Side-chain substitutions in a minibinder against a PD-(D/E)XK nuclease domain-containing protein

The target, a PD-(D/E)XK nuclease domain-containing protein from Prevotellaceae, possibly one domain of it: MALLYSTQKKENFVFEEHFRFILKNIFYLCGFKVSEEQQMSAGRIDLVVETSENIYILELKMSDNGGVVSASYQISSRHYADAYAASSKPVISLALEFDRQSRGLIDWKKL

The starting design, a 71-residue minibinder: NKEEEEKEKEIQRKLRKLLPKSFLKKMREKIIELKDLMLEDIPKDDPEYQKLSSKAEKRMDKFIDASDKVQ

Predicted complex (target, then binder):
Amino acid sequence: MALLYSTQKKENFVFEEHFRFILKNIFYLCGFKVSEEQQMSAGRIDLVVETSENIYILELKMSDNGGVVSASYQISSRHYADAYAASSKPVISLALEFDRQSRGLIDWKKL
Amino acid sequence: NKEEEEKEKEIQRKLRKLLPKSFLKKMREKIIELKDLMLEDIPKDDPEYQKLSSKAEKRMDKFIDASDKVQ
Repeated sequence: MALLYSTQKKENFVFEEHFRFILKNIFYLCGFKVSEEQQMSAGRIDLVVETSENIYILELKMSDNGGVVSASYQISSRHYADAYAASSKPVISLALEFDRQSRGLIDWKKL
Repeated sequence: NKEEEEKEKEIQRKLRKLLPKSFLKKMREKIIELKDLMLEDIPKDDPEYQKLSSKAEKRMDKFIDASDKVQ
């Protein structure tokens, strides 16, 4: 069944999961407290990095279309701000840009 | 403890098999920038700051496999 519905969207999802796994383990090995958080409304898993001072939400995005990605950042930030509203730590959202062609993390920005 | 060390070794082995060396080098600069951002609000005399600042760089250098290019 999945093979009958093989699409570019499915390949992007598998590739994105692989990259999230790599990033999670790199930050874990660096010594950070790292976890994965399911974003219910988007069907996406993001990385959460927590320090004594802040909670960082890392959203992975592909550099396919900047306009669509920008809107996604705004939605994700509002969701996590609500989810962590009871926390005593500030929530900081970071957008990590992954380039499909070079298969590398090429940029990030604070939202 | 020994379980955490063994888990770290397994993760390192898996990552080396999954990541081309050129991929890790391209990521290093951006990962360090993110590390510095995440440390910005932590007092420099805090054990957390000292652990993260020194441990992250050492582990990242090991992952880049300095024997080939960086040594």

The site combined a helical face of the target, from His18 to Cys30, with strands bearing Tyr56, Leu94 and Trp108. The binder's first helix lay along target Ile22, Asn25 and Leu29, its second reached across Phe27 and the strands, and its third met the loops at Gly31 and Ser52. All structures and outcomes here were predicted, with no binding measurements behind them. Each variant was made from the working design, the best so far, and compared with it.

L52E+K55N changed the binder's third helix, where Leu52 rested on target Gly31 and Phe32 and Lys55 only grazed Leu29 to Gly31. By the model, the variant was far less likely to bind, and no reliable pose emerged. A carboxylate against a phenyl ring and a glycine would probably be costly to bury, though the asparagine may have contributed.

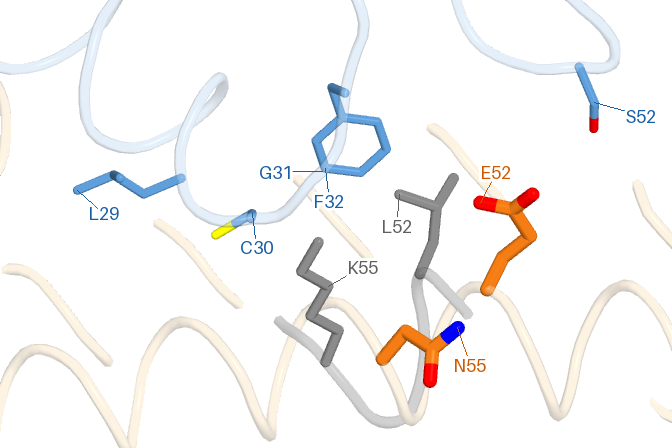
L52E+K55N beside target Leu29 to Phe32 and Ser52, with old side chains in gray, new ones in orange and target residues in blue. Each close-up shows one of several predicted models, with close polar atoms joined by dashes; the text follows the consensus of the predictions, so the two can differ.

K51Q+A56P replaced binder Lys51, which brushed target Gly31, and Ala56, which sat on Cys30. The predicted chance of binding was about the same. Gln51 hydrogen-bonded to the Gly31 backbone and Pro56 touched Cys30 and Phe32, but binder Leu34 and Met38 lost some hydrophobic contacts. Gains and losses may have cancelled.

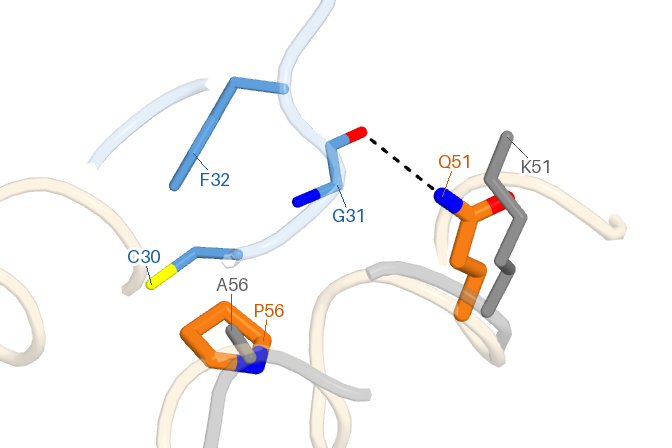
K51Q+A56P with target Cys30, Gly31 and Phe32.

In L15V+K30M, the outgoing Leu15 had lain against target Ile22 and Asn25, and Lys30 against Leu105 and Ile106. The model judged this variant less likely to bind. Met30 kept the lysine's partners and added target Trp108, whereas Val15 made no lasting contact. Valine's shorter reach was a plausible cause, although the lysine's charge was lost too.

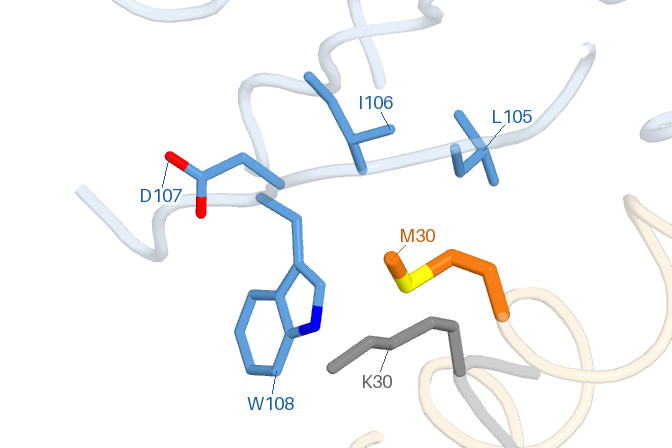
K30M with target Leu105 to Trp108.

F23P+K30D altered the same lysine along with binder Phe23, a loop residue nestled among target Phe19, Phe98, Arg103 and Gly104. Binding became less likely in the model. Pro23 merely skimmed Arg103. Asp30 hydrogen-bonded to the Leu105 backbone but left Ile106, and binder Glu33 lost its hydrogen bond to Trp108. The new bond probably could not repay the nonpolar surface given up by both smaller side chains.

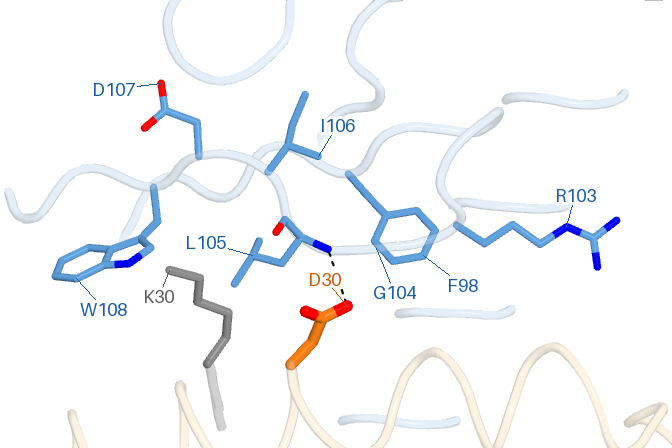
K30D with target Phe98 and Arg103 to Trp108.

Q12M+L34I involved binder Gln12, next to target Leu29, and Leu34, set among Phe27, Leu96 and Trp108. The modelled likelihood of binding hardly moved. Both new residues kept the old partners, suggesting that this hydrophobic patch accepted either leucine or its isomer and that Leu29 offered little more to a methionine.

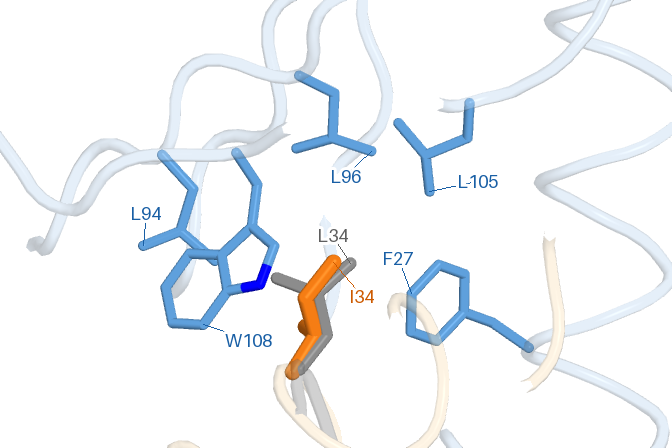
L34I with target Phe27, Leu94, Leu96, Leu105 and Trp108.

L52A+F63W shortened the binder leucine over target Gly31 and Phe32 and enlarged Phe63, which had no regular partner. By the model, the variant was about as likely to bind as the working design. Ala52 touched Cys30 and Phe32 and Trp63 reached Ile26, while the first helix slipped off Tyr28 and Leu29. A small nonpolar residue seemed tolerable at 52, at least with the tryptophan present.

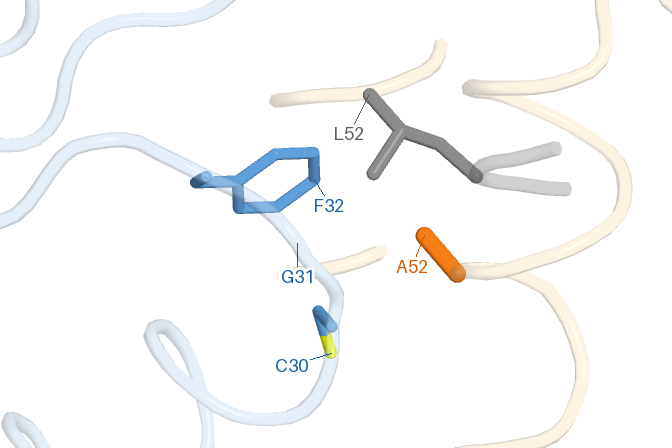
L52A with target Cys30, Gly31 and Phe32.

I42P+A56Q exchanged binder Ile42, a loop residue on target Thr51, and Ala56, over Cys30. The model found binding much less likely and could not place the binder with confidence. Proline may have distorted the loop, or a long polar glutamine may have fitted poorly against Cys30; the two effects could not be separated.

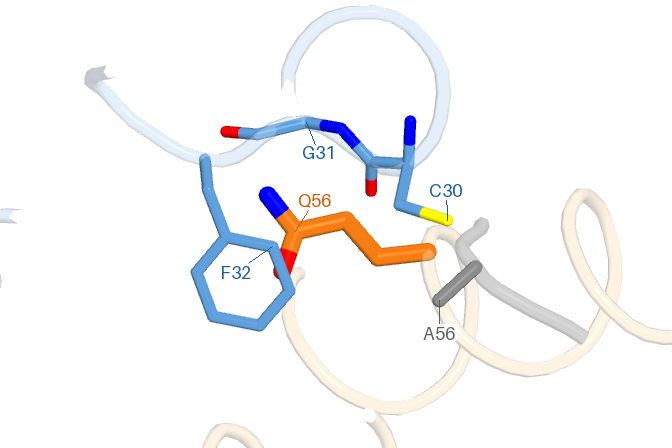
A56Q, laid onto the earlier design's pose, with target Cys30, Gly31 and Phe32.

F23W+L52F put larger aromatics at binder Phe23, by target Phe19 and Arg103, and Leu52, by Gly31 and Phe32. The result was a design predicted to be less likely to bind. Trp23 hydrogen-bonded to the backbones of Ser102 and Arg103, and Phe52 kept the leucine's partners. However, binder Leu34 left Leu96, Met38 left Leu58, and Asp46 came near the like charge of target Glu53. The added bulk may have shifted the second helix.

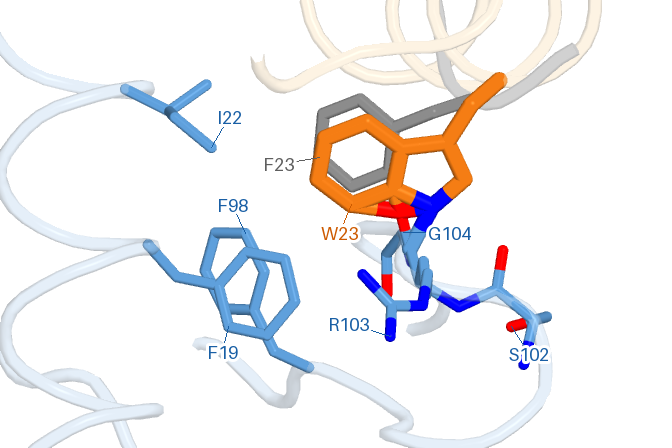
F23W with target Phe19, Ile22, Phe98 and Ser102 to Gly104.

I11V+L52F paired that change over target Gly31 and Phe32 with a trimming of binder Ile11, which touched Asn25, Tyr28 and Leu29. This variant was less likely to bind, by the model. Both residues retained their partners, yet the contacts with target Leu96 and Leu58 again disappeared. The repetition suggested that a ring at 52 disturbed neighbouring packing, though the valine may have had its own cost.

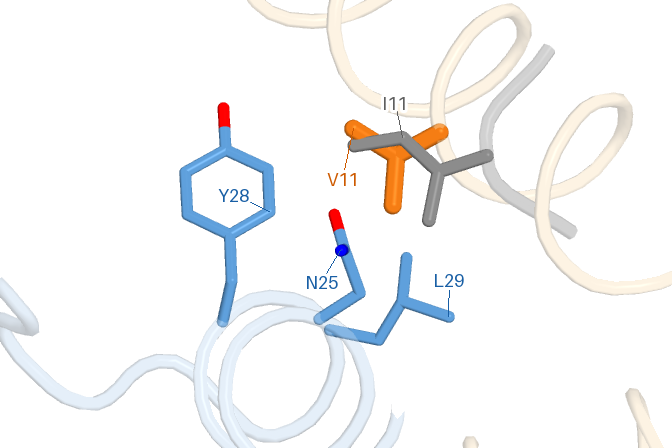
I11V with target Asn25, Tyr28 and Leu29.

E48K+L52M replaced binder Glu48, which hydrogen-bonded to both the side chain and backbone of target Ser52, and Leu52 on Gly31 and Phe32. The predicted likelihood of binding fell sharply, leaving no dependable pose. Lysine cannot accept hydrogen bonds as a carboxylate does, so losing that anchor was a likely cause, but methionine at 52 was never tested alone.

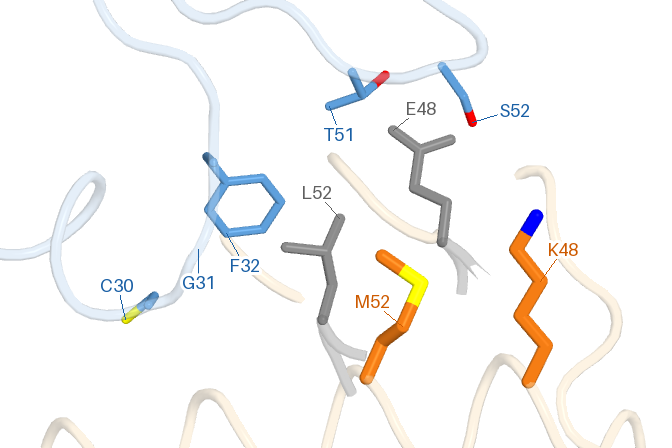
E48K+L52M with target Cys30 to Phe32, Thr51 and Ser52.

L34I+L37F concerned the second helix, where Leu34 met target Phe27, Leu96 and Trp108, and Leu37 met Leu94 and Trp108. The model saw essentially no change in the chance of binding. Ile34 held the same partners, Phe37 spread onto Tyr56 and Lys110, and the backbone of binder Met38 hydrogen-bonded to Tyr56. There was apparently room for a ring here, but wider contact brought no net benefit.

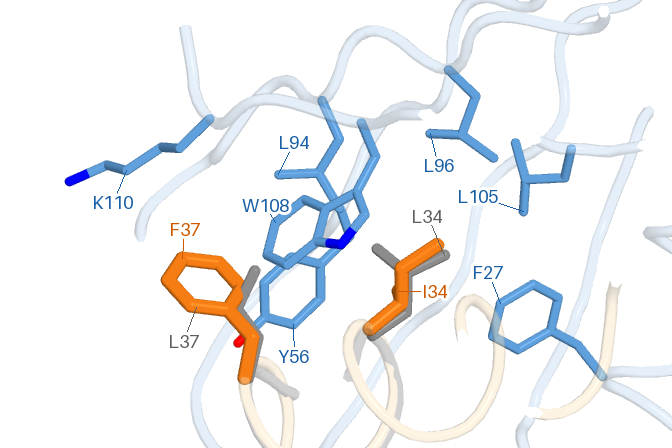
L34I+L37F with target Phe27, Tyr56, Leu94, Leu96, Leu105, Trp108 and Lys110.

I11A+I31T removed two binder isoleucines, Ile11 from target Asn25, Tyr28 and Leu29, and Ile31 from Ile26 and Phe27. Modelling made this variant less likely to bind. Ala11 had no sustained contact and Thr31 kept only Phe27. Both probably covered too little of the helical face, and threonine also brought a hydroxyl to a nonpolar spot.

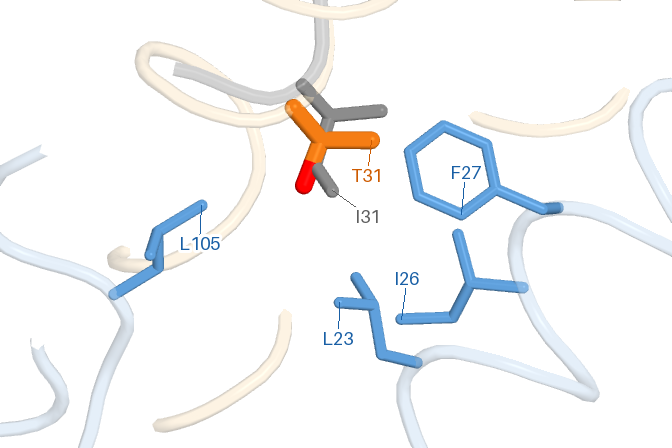
I31T with target Leu23, Ile26, Phe27 and Leu105.

L34I+A56V changed binder Leu34, among target Phe27, Leu96 and Trp108, and Ala56, on Cys30. By the model it was more likely to bind, and it became the working design. Both residues kept their partners, so the contacts alone did not explain the gain. Since L34I had appeared in two neutral variants, snugger nonpolar packing of Val56 on Cys30 was the likelier reason, though it was not isolated.

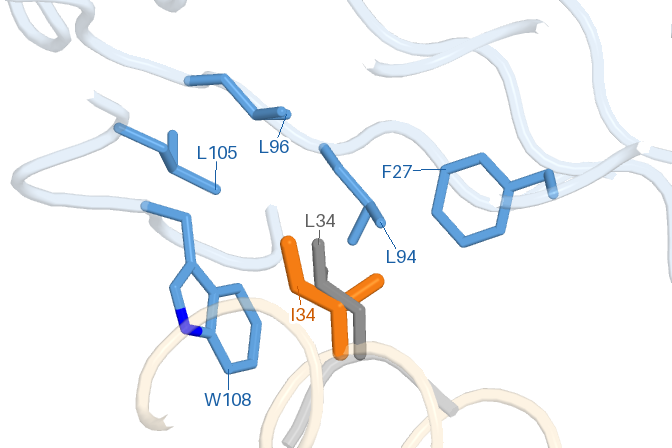
L34I with target Phe27, Leu94, Leu96, Leu105 and Trp108.

K14E+D41P reversed the charge of binder Lys14, which leaned on target Phe21, and replaced Asp41, which touched Glu53 and hydrogen-bonded to Asn54. Binding was far less likely according to the model, which settled on no convincing pose. Proline would forfeit the side-chain hydrogen bond and constrain the loop, while glutamate may suit an aromatic face less well than lysine. Either could have been responsible.

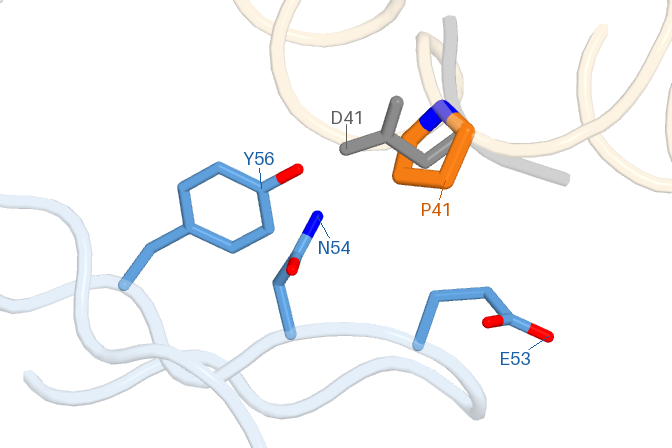
D41P, laid onto the earlier design's pose, with target Glu53, Asn54 and Tyr56.

R28V+R59Q removed two binder arginines: Arg28 had no consistent target contact, and Arg59 by then only grazed Leu29. The model rated the variant more likely to bind, and both substitutions were carried forward. Gln59 settled on target Leu29 and Cys30, and binder Leu15 gained Asn25 and Ile26. The shorter, neutral glutamine may have let the helices seat more closely. Val28 stayed clear of the target, but an indirect contribution remained possible.

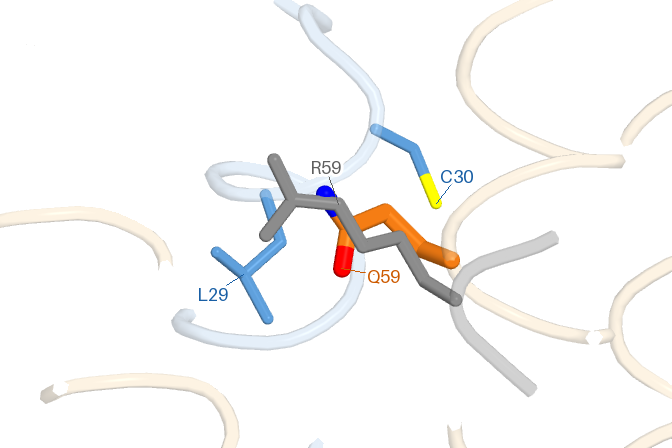
R59Q with target Leu29 and Cys30.

I11V+P20T altered binder Ile11, on target Asn25, Tyr28 and Leu29, and Pro20, a loop residue against Arg103. The modelled chance of binding went down. Val11 kept its partners, but binder Lys7 no longer lay on Tyr28 and Thr20 held no contact. Every variant that shortened Ile11 had lost ground, hinting that its full length mattered; the loop may also have missed proline's rigidity.

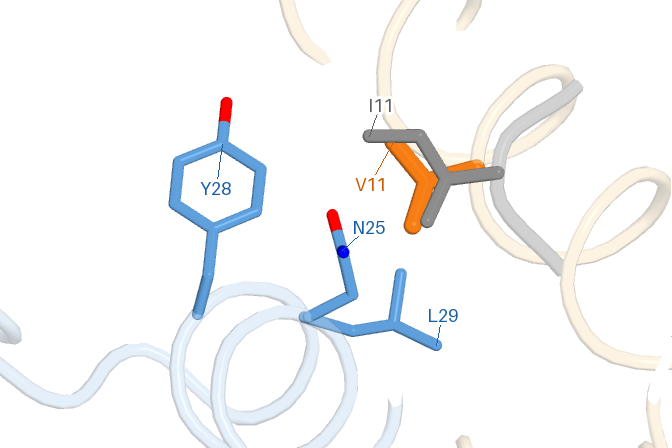
I11V with target Asn25, Tyr28 and Leu29.

I31V+L37F shrank binder Ile31, on target Ile26 and Phe27, and enlarged Leu37, on Tyr56, Leu94 and Trp108. This pair left the design far less likely to bind, by the model. Val31 kept both partners and Phe37 added Lys110, while binder Leu15 left Ile26, Lys26 left Ile106 and Met27 left Gly104. These shifts hardly explained so large a drop. Because L37F had been tolerated earlier, the smaller residue at 31 was the stronger suspect, though the working design had changed since then.

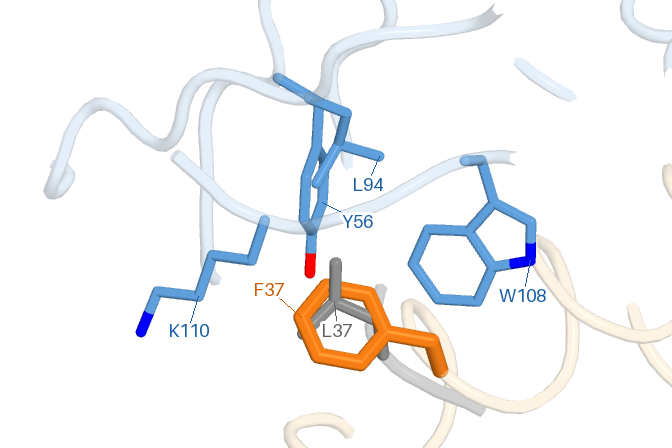
L37F with target Tyr56, Leu94, Trp108 and Lys110.

The best design overall carried R28V+L34I+A56V+R59Q. By the model it was far more likely to bind than the start, and its interface was predicted with confidence.

Its sequence: NKEEEEKEKEIQRKLRKLLPKSFLKKMVEKIIEIKDLMLEDIPKDDPEYQKLSSKVEKQMDKFIDASDKVQ

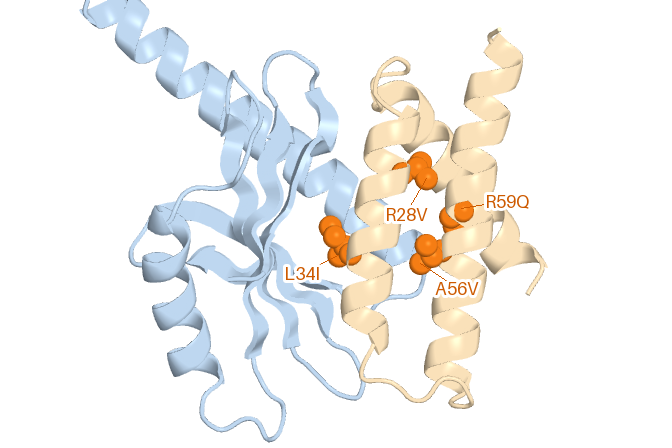
The whole final complex, with the target in pale blue, the binder in pale orange and the side chains that differ from the start as orange spheres.

The predictions favored a broad hydrophobic interface with polar anchors at its edge, although paired substitutions left each position's share uncertain. On the target's helical face, they favored full-length aliphatic residues: binder Ile11 at Tyr28 and Leu29, Leu15 at Ile22, and Ile31 at Ile26 and Phe27. Toward the strands, leucine or isoleucine served at binder 34, with Leu37 beside target Trp108 and the unvaried Met38 against Phe32 and Tyr56. Around target Cys30 to Phe32, the preferred binder residues were a compact nonpolar Val56, a neutral Gln59 and Leu52. The best design also kept Pro20, Phe23, Lys14 and Lys30, and the hydrogen bonds from Glu33 to target Trp108, Asp41 to Asn54 and Glu48 to Ser52.

The predictions weighed against variants that shortened binder 11, 15 or 31, put a charge or a ring at 52, reversed the charge at 14 or 48, or placed proline at 23, 41 or 42. Added contacts, as from Trp23 or Phe37, did not reliably make binding more likely in the model.